# Reading mutations at a nanobody–antitoxin interface

The target is a *Pseudoalteromonas* antitoxin Xre/MbcA/ParS toxin-binding domain-containing protein, possibly just one domain of it.

Target sequence: MDKHTNNILQQDPRKAARIALKVFLNIMDAWGVNLEQRQVFLSSPDRNEFEQWQQGNVESMNRDVIIRISYIIGIYKGLGLIFNDRSMADEWVNKPNKEFNDQSALEFMLGGDIEQLKQVREFVDGPFNFS

Starting nanobody (VHH): EVQLVESGGGLVRAGGSLRLSCAASLRPSPDYAYAMGWFRQDPGKEREFVAAIYLGSGSTSYPDSVKGRFTISKDNARNAVYLQMNNLKPEDTAVYYCAVKILYLYSGIIKQYWGQGTQVTVSS

The target site combines helical residues (Leu81–Phe83, Met88, Trp92, Phe123, Gly126–Phe128) with loop residues (Asn84, Lys95–Glu99, Asn129–Ser131). Numbering is sequential along each chain, rather than by an antibody scheme.

All structures and outcomes here are computed, with none checked by experiment. Each variant mutates the binder and is compared with the reference, the best design so far.

## Variant 1

Problem: What does p.Ser107Lys do in CDR3?

Solution: The variant ranks worse and is dropped. Ser107 lightly touches target Asn97, Lys98 and Glu99. Lysine might be expected to pair with the glutamate, but no reliable pose emerges, so the cause is uncertain.

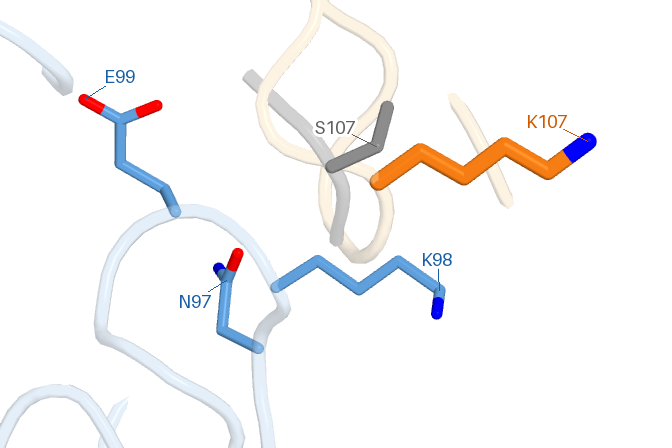
p.Ser107Lys beside target Asn97, Lys98 and Glu99, with the old side chain gray, the new one orange and target residues blue. Dashes in these pictures mark polar contacts in a single prediction; only those that persist from model to model count as bonds in the text.

## Variant 2

Problem: How does p.Gly56Arg + p.Leu105Phe, in CDR2 and CDR3, fare?

Solution: It is predicted to bind more weakly and is discarded. Gly56 grazes target Leu81, Ile82 and Asn84. Leu105 rests on target Ile82 and Phe83, its backbone hydrogen-bonding to Trp92 and Asn97. Either larger residue could crowd the site, but the new pose is uncertain and neither is tested alone.

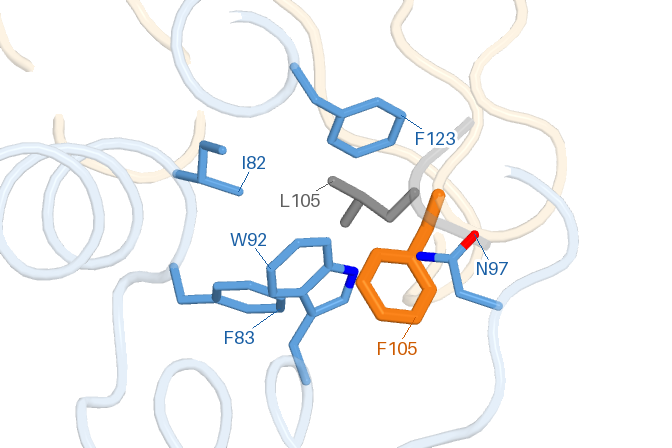
p.Leu105Phe, overlaid on the earlier pose, near target Ile82, Phe83 and Trp92.

## Variant 3

Problem: What follows from adding a methyl group in CDR3 with p.Gly108Ala?

Solution: Binding is predicted to weaken, so glycine stays. Gly108 only skims target Glu99 and Phe123, and the variant has no dependable pose. The loop may need glycine's backbone freedom.

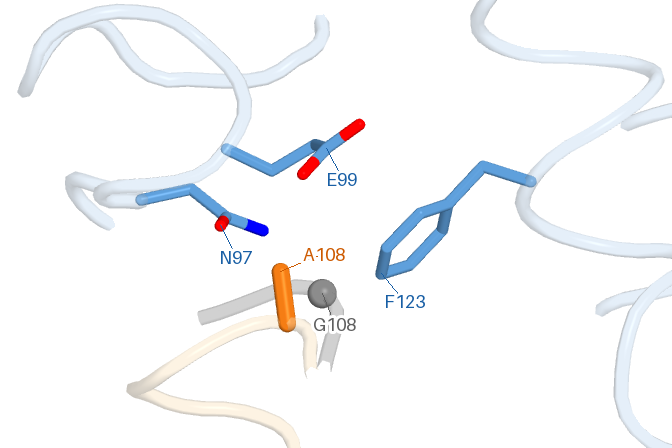
p.Gly108Ala, overlaid on the earlier pose, near target Asn97, Glu99 and Phe123.

## Variant 4

Problem: How does p.Leu103Phe affect CDR3?

Solution: The modelled interface improves, making this the reference. Leu103 lies against target Phe123 and Pro127, while Phe103 covers Gly126 and Pro127. A flat ring plausibly suits the surface left open by glycine and proline. Binder Phe39 also gains contact with target Ser131, Tyr54 with Phe130, and the Ser107 backbone hydrogen-bonds to Asn97.

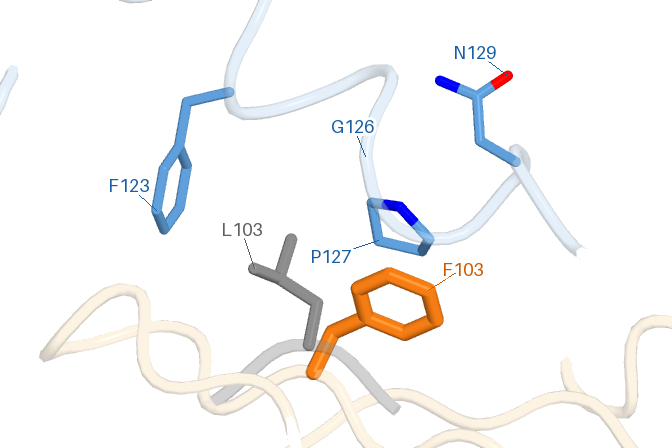
p.Leu103Phe with target Phe123, Gly126 and Pro127.

## Variant 5

Problem: What is the effect of p.Met36Leu in CDR1?

Solution: The ranking is essentially unchanged, and methionine is retained. Both hydrophobic residues merely brush target Phe130, suggesting little direct role in the interface.

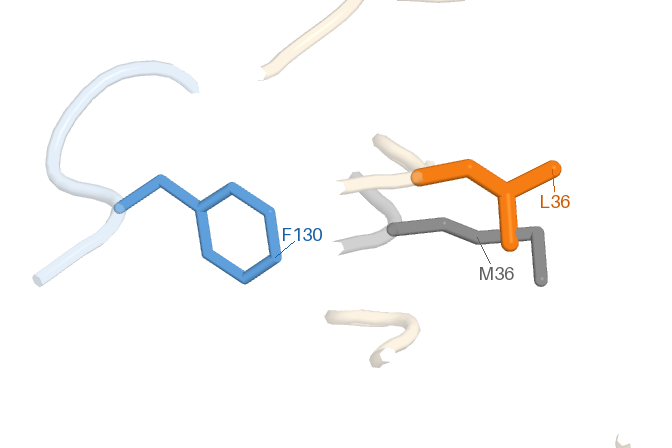
p.Met36Leu near target Phe130.

## Variant 6

Problem: What happens with p.Ser59Ile in CDR2?

Solution: The variant is predicted to bind more tightly and becomes the reference. Ser59 has no consistent target contact, whereas isoleucine reaches target Leu81. Burying these nonpolar side chains together probably explains the gain.

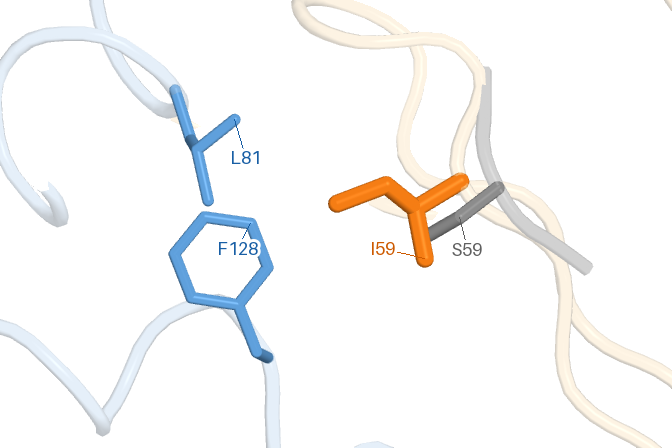
p.Ser59Ile near target Leu81 and Phe128.

## Variant 7

Problem: How does CDR3 respond to p.Tyr106Val?

Solution: The variant ranks far worse and is set aside. Tyr106 lies against target Trp92 and Lys95 and forms a backbone-to-backbone hydrogen bond with Lys98. Valine yields no trustworthy pose, and is probably too short to replace the ring's packing.

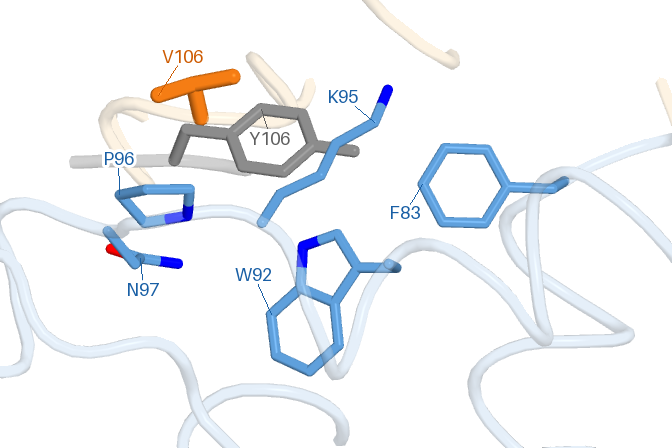
p.Tyr106Val near target Trp92, Lys95 and Pro96.

## Variant 8

Problem: What does p.Leu105Met + p.Tyr106Asp do in CDR3?

Solution: The modelled interface deteriorates sharply, so neither is kept. Met105 contacts target Phe83, Met88 and Trp92, without leucine's Ile82 contact or backbone bonds. Asp106 only grazes target Lys95 and Pro96, and binder Ser107 loses its bond to Asn97. Variant 7 makes the missing tyrosine a likely cause, though methionine may contribute.

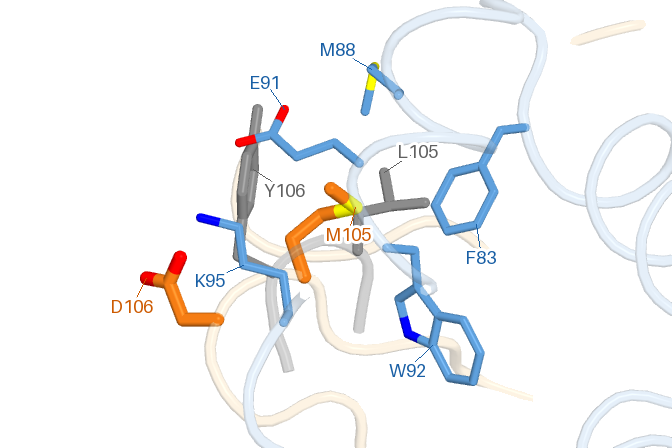
p.Leu105Met + p.Tyr106Asp near target Phe83, Met88, Trp92 and Lys95, with the old binder overlaid on the new pose.

## Variant 9

Problem: What comes of removing a CDR3 hydroxyl with p.Ser107Ala?

Solution: This is predicted to impair binding, and serine remains. Ser107 now rests on target Lys98 and bonds to Asn97 through its backbone, while alanine makes only glancing contact. Since alanine has the same backbone groups, serine may help by shaping the loop.

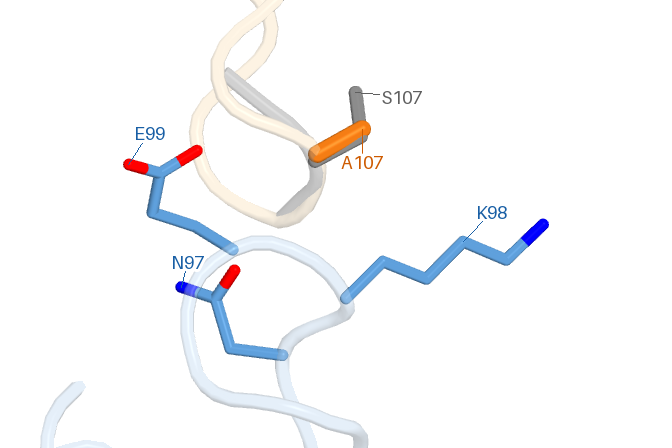
p.Ser107Ala beside target Asn97, Lys98 and Glu99.

## Variant 10

Problem: How does p.Lys101Arg + p.Phe103Leu in CDR3 compare?

Solution: Much weaker binding is predicted, and the reference stands. Arg101 keeps lysine's contact with target Phe130 but not its hydrogen bond to the Asn129 backbone. Leu103 gives up target Gly126, and binder Ser107 loses its hold on Asn97 and Lys98. Undoing variant 4 probably costs something, so arginine's share is unclear.

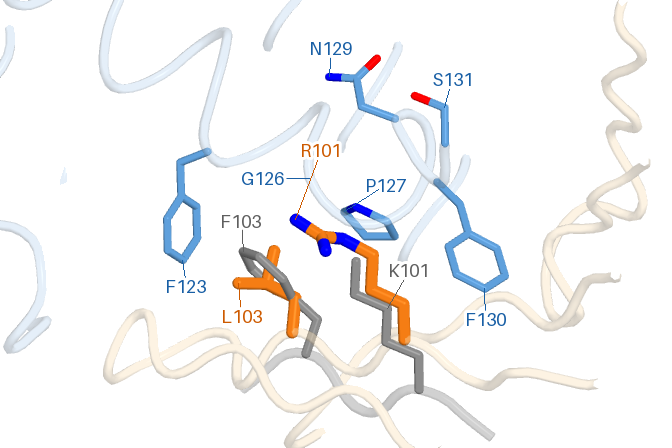
p.Lys101Arg + p.Phe103Leu near target Gly126, Pro127, Asn129 and Phe130.

## Variant 11

Problem: What does the polar substitution p.Ser107Gln do in CDR3?

Solution: It ranks worse and is not adopted. Glutamine loses the backbone bond to target Asn97 and the packing against Lys98. With lysine and alanine also behind serine, the position seems to need both small size and polarity.

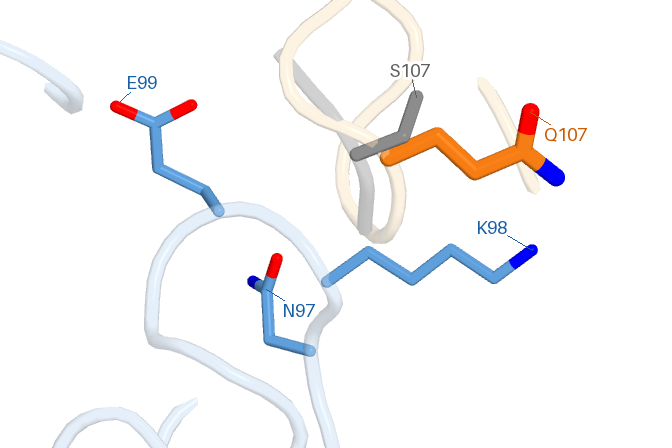
p.Ser107Gln beside target Asn97, Lys98 and Glu99.

## Variant 12

Problem: What results from p.Ser57Gly + p.Tyr106Ala, in CDR2 and CDR3?

Solution: The ranking is far worse, and both are dropped. The mutations strip side chains that lie against target Leu81 (Ser57) and Trp92 and Lys95 (Tyr106), and no convincing pose remains. Losing tyrosine could suffice, judging by variant 7, so glycine's effect is unknown.

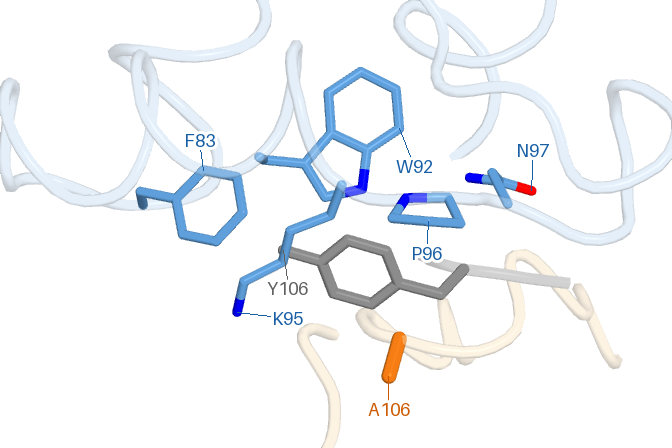
p.Tyr106Ala near target Trp92, Lys95 and Pro96.

## Variant 13

Problem: How does p.Gly56Pro affect CDR2?

Solution: Proline is predicted to improve binding and enters the reference. It turns glycine's faint contacts into packing against target Ile82 and Asn84, and may also steady the loop. Elsewhere, binder Lys101 regains a hydrogen bond to the target Gly126 backbone, while binder Phe49 loses contact with Phe130.

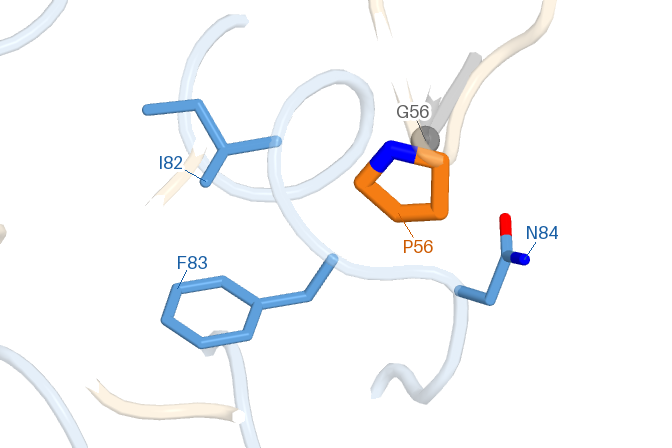
p.Gly56Pro beside target Ile82, Phe83 and Asn84.

## Variant 14

Problem: What does p.Tyr54Phe + p.Phe103Leu do across CDR2 and CDR3?

Solution: The modelled interface deteriorates, and the pair is discarded. Phe54 keeps target Phe128 and Phe130 and adds Pro127, but lacks the hydroxyl that bonds to the Phe128 backbone. Leu103 loses target Gly126, and binder Lys101 loses its Gly126 bond and Asn129 packing. Either mutation could contribute, although variant 4 points to leucine.

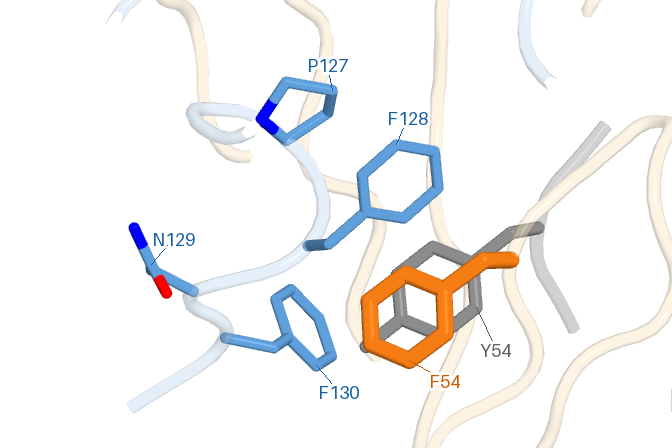
p.Tyr54Phe near target Pro127, Phe128 and Phe130.

## Variant 15

Problem: How does p.Tyr104Glu + p.Ile109Thr in CDR3 fare?

Solution: The pair ranks better and is carried forward. Position 104 only brushes target Phe123 before and after, and 109 has no consistent target contact. Binder Ser57 regains a hydrogen bond to the target Leu81 backbone, while Pro30, Tyr54 and Pro56 lose contact with target Met88, Phe130 and Asn84, respectively. These contacts do not clearly explain the gain, and neither mutation can be credited alone.

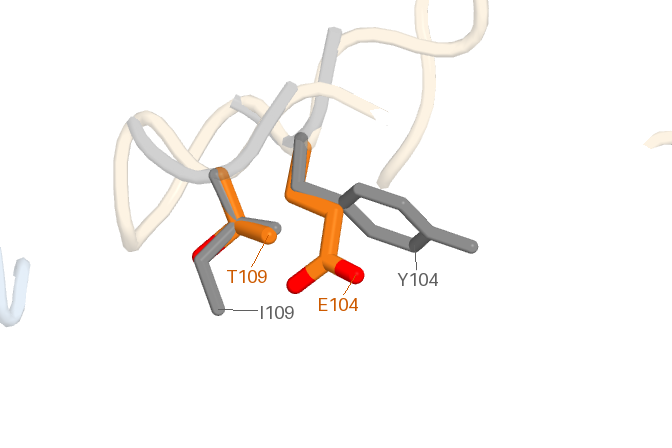
p.Tyr104Glu + p.Ile109Thr, with no target residue close enough to draw.

## Variant 16

Problem: What does p.Ile59Leu do in CDR2?

Solution: Predicted binding is much the same, so isoleucine stays. Both isomers rest against target Leu81, suggesting that nonpolar bulk matters more than branching.

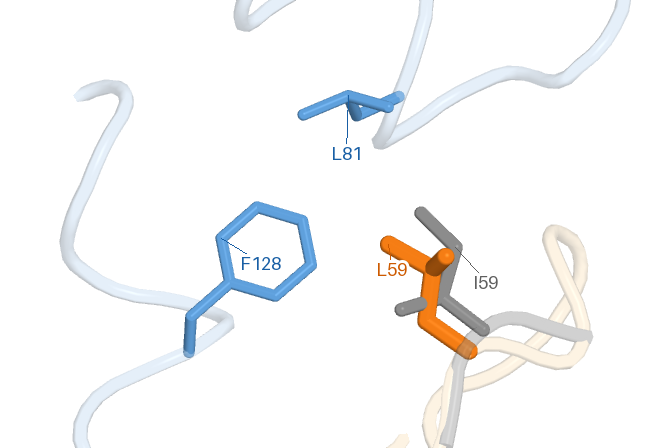
p.Ile59Leu near target Leu81 and Phe128.

## Variant 17

Problem: What is the effect of p.Tyr54Phe alone in CDR2?

Solution: The variant ranks about level, and tyrosine is retained. Phenylalanine loses the hydrogen bond to the target Phe128 backbone but keeps the packing there and adds Phe130. The hydroxyl appears dispensable, which further implicates Leu103 in variant 14, although the reference has since changed.

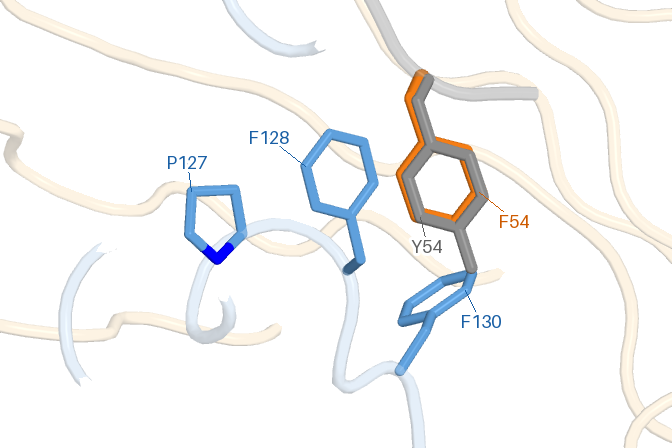
p.Tyr54Phe beside target Pro127, Phe128 and Phe130.

## The final design

The best design is variant 15, carrying p.Gly56Pro + p.Ser59Ile + p.Leu103Phe + p.Tyr104Glu + p.Ile109Thr. It ranks far better than the start, and its interface is predicted with confidence.

Final sequence: EVQLVESGGGLVRAGGSLRLSCAASLRPSPDYAYAMGWFRQDPGKEREFVAAIYLPSGITSYPDSVKGRFTISKDNARNAVYLQMNNLKPEDTAVYYCAVKIFELYSGTIKQYWGQGTQVTVSS

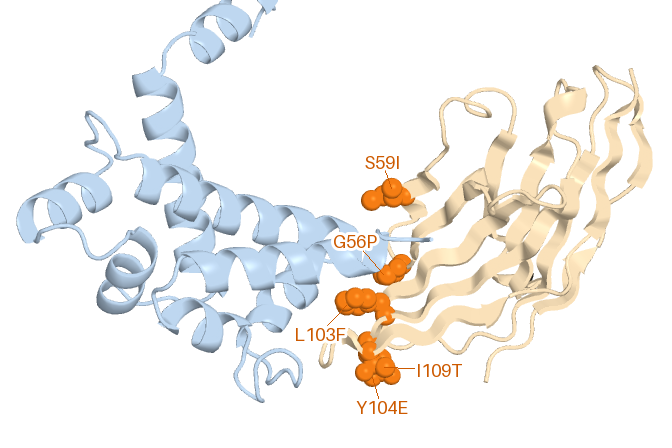
The final complex, with the target pale blue, the binder pale orange and side chains that differ from the start as orange spheres.

## What this target wants

The predictions favor nonpolar packing supported by backbone hydrogen bonds. In CDR3, that means an aromatic ring at 103 over target Phe123, Gly126 and Pro127, tyrosine at 106 against Trp92 and Lys95, serine at 107 and glycine at 108. Leu105, on target Ile82 and Phe83, and Lys101, bonded to the Gly126 and Asn129 backbones, look worth keeping, though neither is mutated alone. Glu104 and Thr109 are favored as a pair.

In CDR2, the models favor proline at 56 against target Ile82, isoleucine or leucine at 59 against Leu81, and tyrosine or phenylalanine at 54 against Phe128. Target Phe130 sits among binder Ala35, Phe39, Ala52, Ala99, Lys101 and Gln112.

The predictions argue against shrinking Tyr106, returning Phe103 to leucine, putting alanine at 108, or replacing Ser107 with alanine, glutamine or lysine.